Changing a nanobody's interface with PurS

The target is PurS, a subunit of phosphoribosylformylglycinamidine synthase, from a bacterium of the FCB group. Every structure and effect described here comes from a prediction model, and no binding was measured.

Target sequence: MCKANIHIKLKSGVHDPQGKVILNTLHTLGFDNVKSVRTSKYFELEIENENNMDLTEQIDKICDEVLANPNIEIYEFNLENHS

Starting nanobody: EVQLVESGGGLVQPGGSLRLSCAASGRTFIILAEAWYRQAPGKGRELVAGIPSNNKTDYADSVKGRFTISRDNAKNTLYLQMNSLRPEDTAVYYCAAATNYFRSPDPLEYYPFQYWGQGTLVTVSS

Predicted structure:
């Protein structure tokens, strides 16, 4: 059993409407020194570790096809053994 | 987190051989890429050989055919077998490891390495 910890972030320069709304709210509340807000996604996957399977390739495919929109997002992950 | 300890450096004559070892310990995350780097006096650190996760091993042109990188999973140890050593191979050799995966469109690019050993000196001289 393995755990994958996955961060999905917007590419540099991609518009973030939720981040913009949060930034505007912060300025309304007096946090004028905050200059930007960028939102991201975080996923934790529990994956059964099969003997002959390359989990890195499998997780990369899951990120690319399911968890991220590769046109506007980048991702990174790490793996932990939880046998 | 990850601790890397190199060993096996020393003084050797030209044409000789050495095997470097890098023991990894104290980690929660799986190591996804490993490599050997070297730094000669007055020069920048350069890649010698790497093992990306599921990719083929890669070697610097200057060491191809002479050096072999390998891994013993049971001992959690990375090796560098160095044969036909030359004076220009004189350097401090560093082990490096990464636990984070970043997608790369070029298979020759390595993960940003997060963990480094202290280095082991290899001197090739008569």
């Amino acid at each position: 059993m393995c755990k994958a910890n996955i961060h999905i972030k917007l590419k540099s320069g991609v518009h973030d409407p939720q981040g913009k709304v949060i930034l505007n709210t912060l300025h309304t509340l007096g946090f004028d020194n905050v200059k930007s807000v960028r939102t991201s996604k975080y996923f934790e996957l529990e994956i059964e570790n099969e003997n002959n399977m390359d989990l890195t390739e499998q997780i990369d495919k899951i990120c690319d096809e399911v968890l991220a929109n590769p046109n506007i997002e980048i991702y990174e992950f790490n793996l932990e053994n939880h046998s | 987190e990850v601790q890397l300890v190199e060993s096996g450096g020393g003084l050797v004559q030209p044409g000789g051989s050495l095997r470097l070892s890098c023991a990894a310990s104290g980690r929660t995350f799986i190591i996804l890429a490993e490599a050997w780097y070297r730094q000669a006096p007055g020069k920048g650190r350069e890649l010698v050989a790497g093992i990306p996760s599921n990719n083929k091993t890669d070697y610097a042109d200057s060491v191809k055919g002479r050096f072999t990188i390998s891994r013993d999973n049971a001992k959690n140890t990375l090796y560098l077998q160095m044969n036909s050593l030359r004076p220009e191979d004189t350097a401090v050799y560093y082990c490096a490891a990464a636990t984070n995966y970043f997608r790369s469109p070029d298979p020759l690019e390595y993960y940003p390495f997060q963990y480094w050993g202290q280095g082991t000196l290899v001197t090739v001289s008569s």

Residues are numbered sequentially along each chain, not by an antibody scheme. The nanobody lies along a target strand, where the backbones of its I30 (CDR1) and Y101 (CDR3) hydrogen-bond to those of target L79 and F77, respectively. In CDR1, T28, F29, I30 and L32 cover target N78 to N81. In CDR3, F102 rests on target E76 and R103 on target Y75.

A neighboring target helix completes the site. Binder Y101 lies against its T56 and hydrogen-bonds to its D60, binder R103 forms salt bridges with its D60 and D64, and binder S53 (CDR2) hydrogen-bonds to T56. This design is the first template, meaning the best design so far, on which changes are made.

1. With F29→Y + T99→I + Y101→N, the nanobody is predicted to bind worse. No reliable pose emerges, so the new contacts are unknown. Asparagine lacks the ring that lay against target T56, D60 and F77, a plausible cost, though the changes cannot be separated.

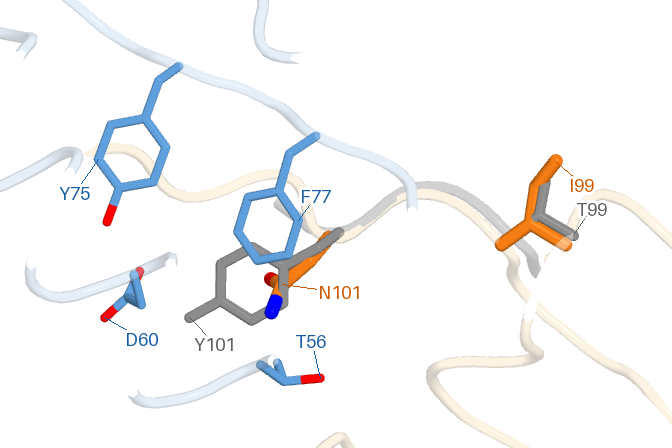
Y101→N and T99→I near target T56, D60, Y75 and F77, with old side chains gray, new ones orange and target residues blue. In every panel, a dashed line is a polar contact in that particular model; the discussion ignores those that don't recur across predictions.

2. S53→Y + N54→D + Y101→T is computed to be unfavorable. The binder's placement is again uncertain. Position 101 loses its ring, and the new aspartate in CDR2 may be repelled by target D54 and E57.

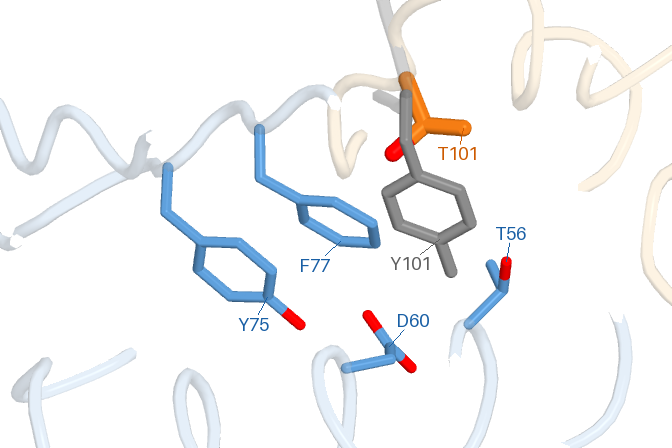
Y101→T beside target T56, D60, Y75 and F77.

3. I30→M is predicted to be neutral. Methionine keeps the backbone hydrogen bond to target L79 and lies against target L79 and N81, suggesting that either hydrophobic shape fits. The template retains isoleucine.

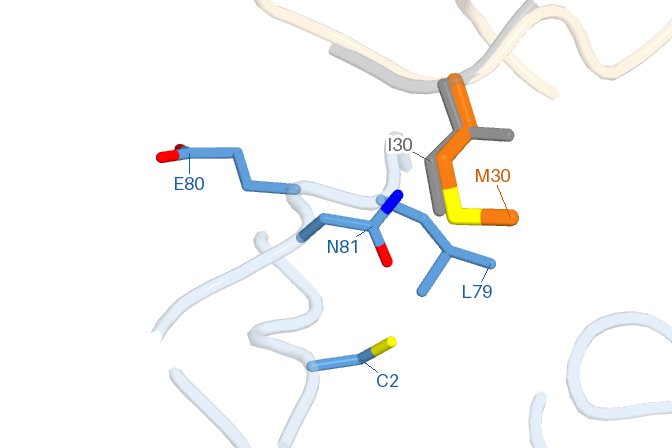
I30→M beside target L79, E80 and N81.

4. After T99→N + N100→T + Y101→R, the modelled interaction gets weaker. There is no dependable pose to inspect. Binder T99 and N100 only grazed the strand, so losing the well-packed Y101 is a likely but unproven cause.

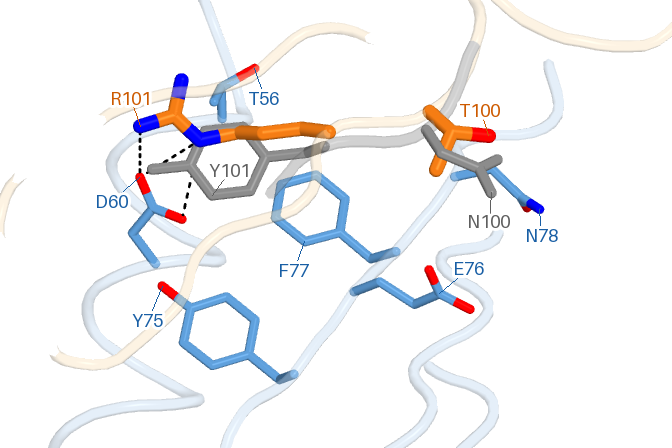
Y101→R and N100→T near target D60, E76 and F77.

5. F29→Y + Y101→F is predicted to bind better and becomes the template. Binder Y29 covers target N78 and E80 as before. F101 gives up the hydrogen bond to target D60 but keeps its packing and its backbone bond to target F77. The hydroxyl at 101 thus appears dispensable, although either change could supply the gain.

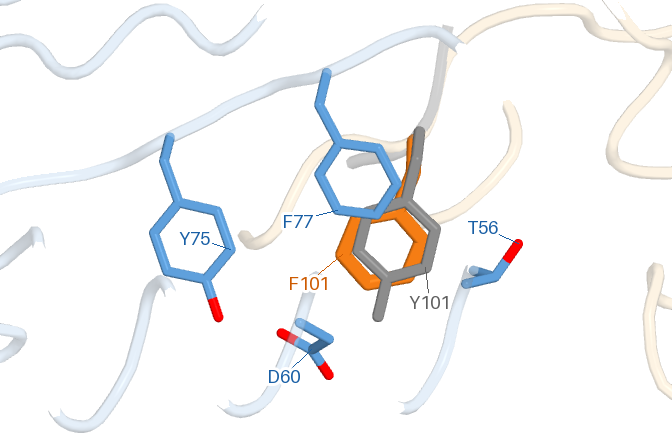
Y101→F among target T56, D60, Y75 and F77.

6. T99→Q + N100→W is expected to give a weaker binder. Position 99 remains at the margin, while tryptophan spreads over target H7, E76, F77 and N78. The added contact does not explain the loss, and shows that covering more surface need not help.

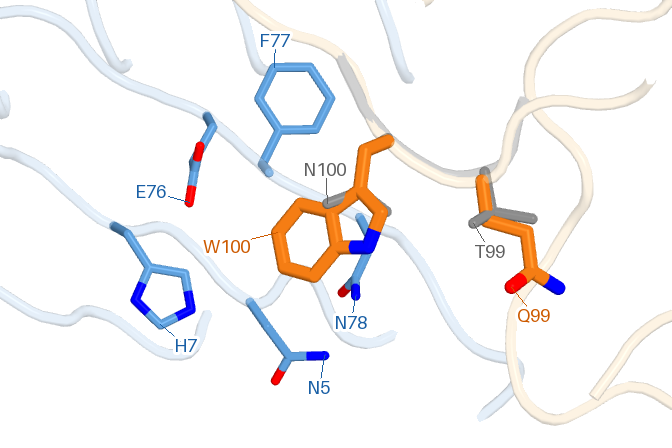
N100→W and T99→Q near target H7, E76, F77 and N78.

7. L32→V + F101→W + R103→K is predicted to be deleterious. Valine touches target T56 instead of L79, and tryptophan extends to target Y75. Lysine pairs with target D60 and D64 but lacks arginine's backbone bond to target Y75, so a looser hold on the strand may be responsible.

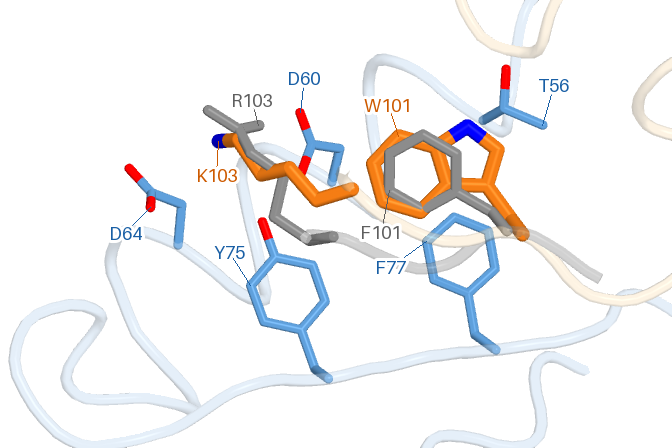
F101→W and R103→K near target D60, D64, Y75 and F77.

8. I30→V + S53→A + R103→K leaves the modelled interaction about the same, and the template stands. Valine no longer reaches target E80 and N81, and alanine cannot hydrogen-bond to target T56. The backbone bonds to target L79 and Y75 survive, as does the salt bridge to target D60, perhaps explaining the tolerance.

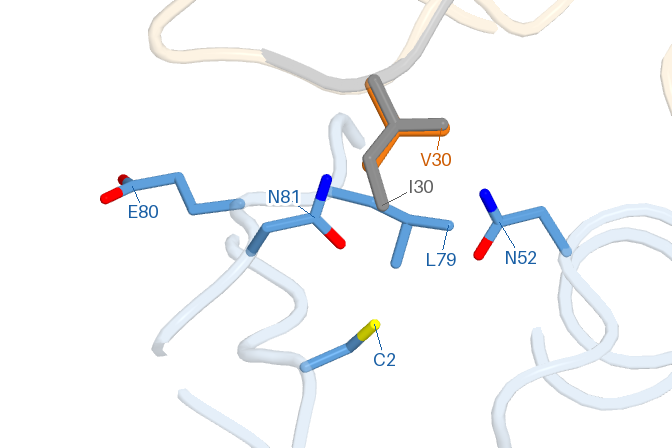
I30→V beside target L79, E80 and N81.

9. S104→D is computed to be unfavorable. Serine had no lasting contact, and aspartate only brushes target I74, while binder R103 gains a salt bridge to target D64. These contacts do not account for the result, but extra negative charge may suit this acidic site poorly.

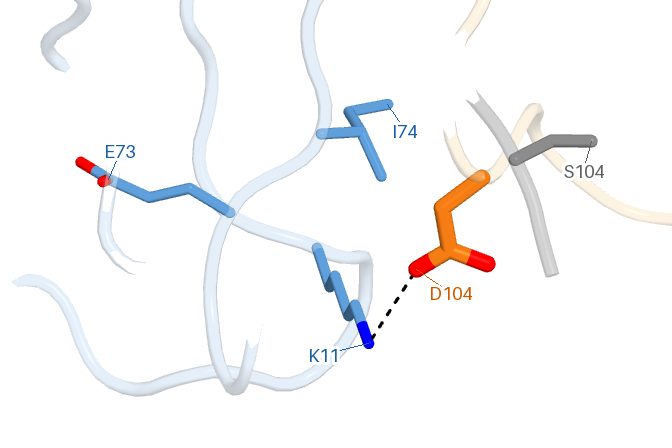
S104→D near target K11, E73 and I74.

10. The design with Y29→D + T99→V + R103→S is predicted to bind far worse. It cannot be placed with confidence. Aspartate replaces a ring next to target E80, inviting repulsion, and serine cannot keep the salt bridge to target D60, but this design alone cannot apportion the damage.

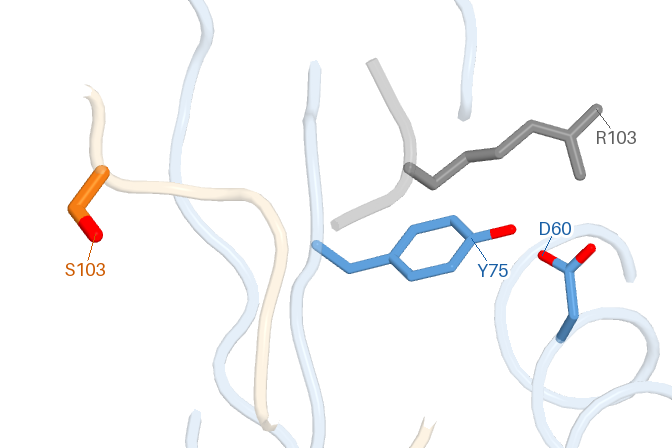
R103→S laid onto the template's pose, with target D60 and Y75.

11. Y29→Q + F102→K is predicted to be neutral and is not kept. Glutamine only skims target N78 and E80, where tyrosine lay closely. Lysine takes over the contact with target E76, to which binder N100 now hydrogen-bonds, so losses and gains may cancel.

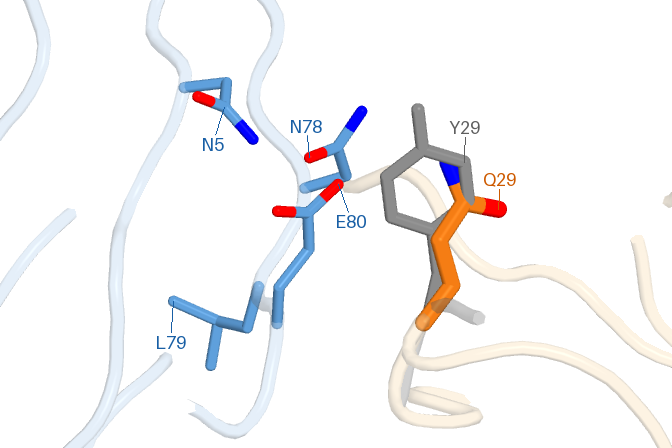
Y29→Q near target N78, L79 and E80.

12. With R103→S alone, the modelled interaction gets stronger, and this design becomes the template. The salt bridge to target D60 disappears, but serine keeps the backbone pairing with target Y75 and adds a side-chain hydrogen bond to that residue's backbone. Binder F101 now leans on Y75 too. A short hydroxyl side chain seems to suit the strand edge, which points to Y29→D or T99→V as the trouble in design 10.

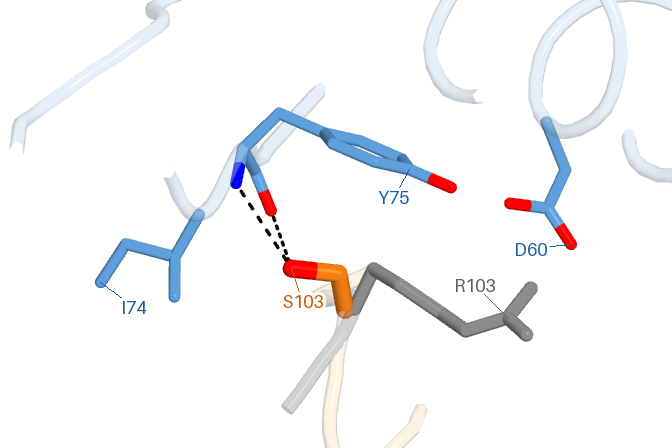
R103→S beside target D60, I74 and Y75.

13. S103→G is expected to make a weaker binder. Backbone pairing with target Y75 persists, but the hydroxyl's bond and binder F101's contact with Y75 are lost. Serine therefore seems to offer more than small size, and glycine may also loosen the loop.

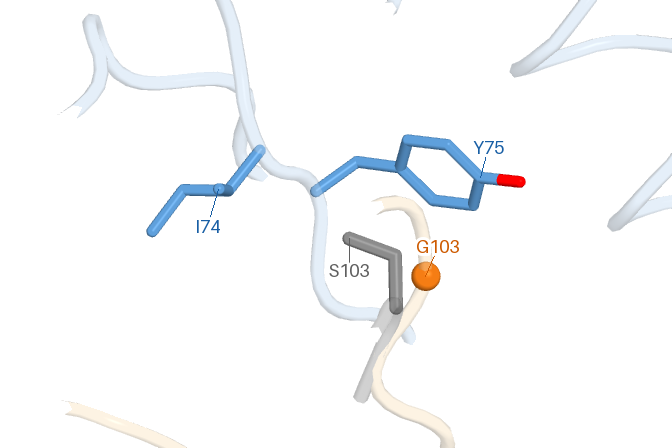
S103→G beside target I74 and Y75.

14. Y29→F + N54→G + F102→P is computed to be strongly unfavorable. Position 29 keeps its contacts and glycine just reaches target D54. Proline largely loses touch with target E76, and binder F101 leaves target Y75. Proline may distort the stretch that pairs with the strand, though its effect is not isolated.

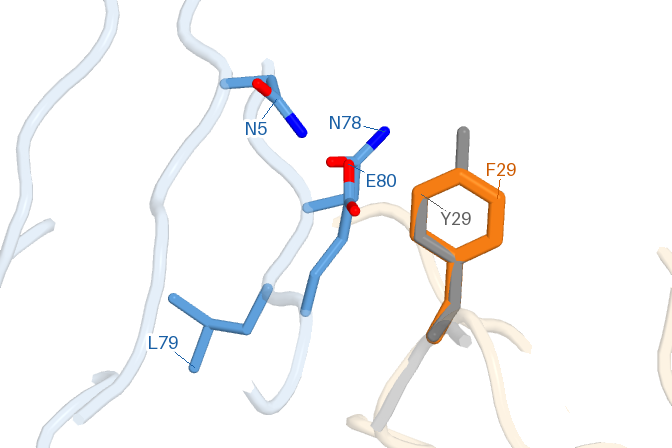
Y29→F near target N78, L79 and E80.

15. The modelled interaction gets much weaker with Y29→V + F101→V. Binder V29 still meets target N78 and E80. V101 holds on to target F77 but falls short of target D60 and Y75, suggesting that a ring is needed to span helix and strand.

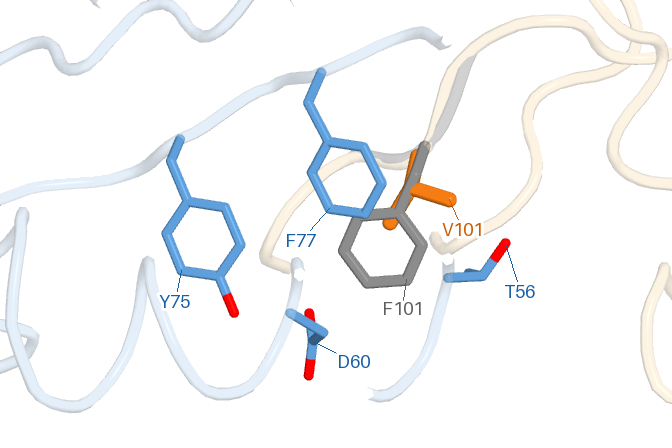
F101→V among target T56, D60, Y75 and F77.

16. I30→S + N54→G + F102→R is predicted to bind about as well as the template, which stays. Serine keeps the backbone bond but trades hydrophobic packing for a hydrogen bond to target N81. Glycine's backbone bonds to target D54, arginine replaces phenylalanine against target E76, and binder N100 also bonds to E76. These polar gains may offset the lost packing.

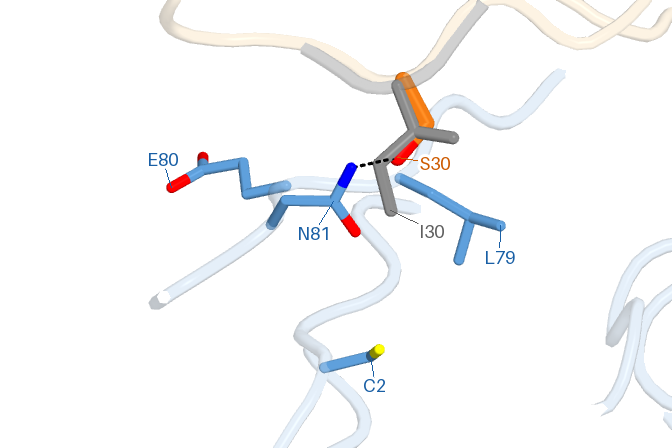
I30→S beside target L79, E80 and N81.

17. L32→F + N54→Q is predicted to be highly deleterious. Position 54 makes no stable contact before or after. Where leucine met target L79, phenylalanine also presses on target T56, F77 and N78, and binder I30 loses target E80. The ring may be too bulky for this space.

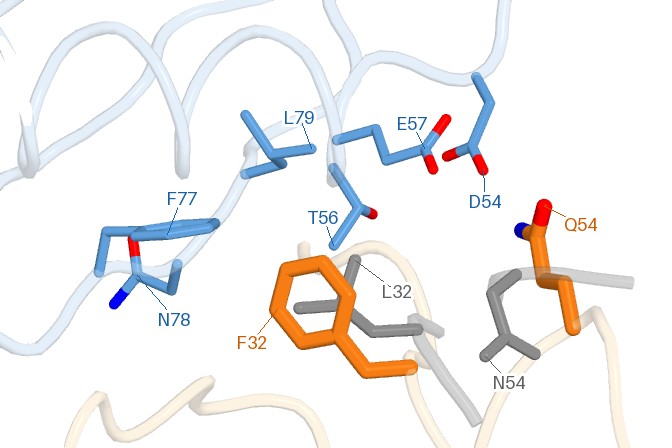
L32→F and N54→Q near target D54, T56, F77 and L79.

18. I30→L + L32→V + F101→L is expected to yield a far weaker binder. No trustworthy pose is found. All these side chains remain hydrophobic, so shape probably matters, including the flat ring at 101.

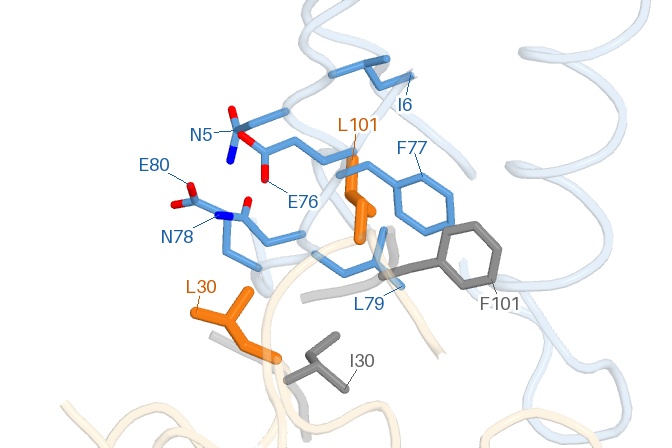
F101→L and I30→L laid onto the template's pose, with target F77, N78 and L79.

19. P52→S + N54→G + F102→R is predicted to be beneficial and is carried forward. Position 52 still has no steady contact, and glycine grazes target D54. Arginine lies against target E76, a plausible charge match, and binder N100 hydrogen-bonds there, as it also does in some weaker designs. Design 16 shares G54 and R102, so the difference lies in keeping I30, in replacing P52, which may relax CDR2, or in both.

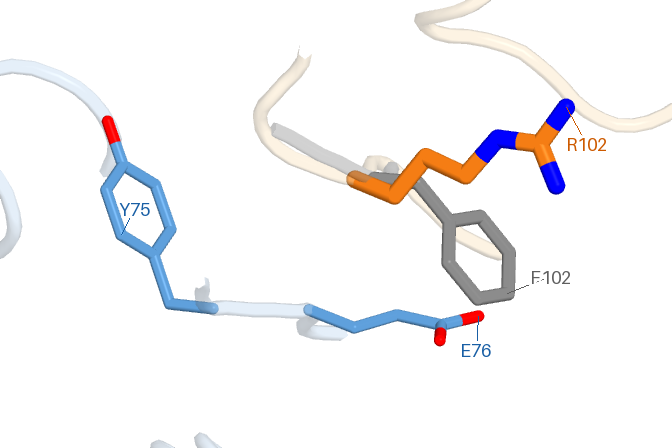
F102→R beside target Y75 and E76.

Design 19 is the best overall and is predicted to bind far better than the start, with moderate confidence in its modelled interface. It carries F29→Y + P52→S + N54→G + Y101→F + F102→R + R103→S.

Final sequence: EVQLVESGGGLVQPGGSLRLSCAASGRTYIILAEAWYRQAPGKGRELVAGISSGNKTDYADSVKGRFTISRDNAKNTLYLQMNSLRPEDTAVYYCAAATNFRSSPDPLEYYPFQYWGQGTLVTVSS

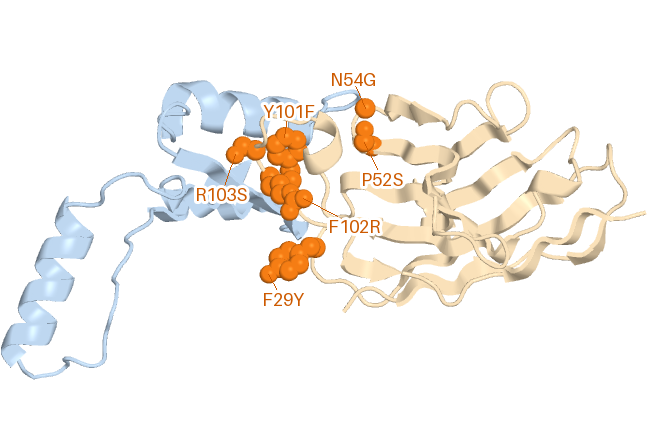
The final complex, with the target pale blue, the binder pale orange and side chains that differ from the start as orange spheres.

The predictions favor a binder whose backbone at 30, 101 and 103 pairs with target L79, F77 and Y75. They favor phenylalanine at binder position 101, between helix and strand, and serine at 103, where a hydrogen bond to the strand appears worth more than a salt bridge to the helix. In CDR1, the preferred pattern is a ring at 29, a medium hydrophobic side chain at 30 and leucine at 32, although some polar replacements at 29 and 30 are tolerated alongside other changes. Target E76 accommodates asparagine at binder position 100 and a basic residue at 102, while the support for binder S52 and G54 comes only in combination with R102.

The predictions argue directly against glycine at 103 and aspartate at 104. Less certainly, since these came with other changes, they discourage non-aromatic residues at 101, tryptophan at 100 or 101, proline at 102, valine or phenylalanine at 32, aspartate at 29, and replacing binder T99.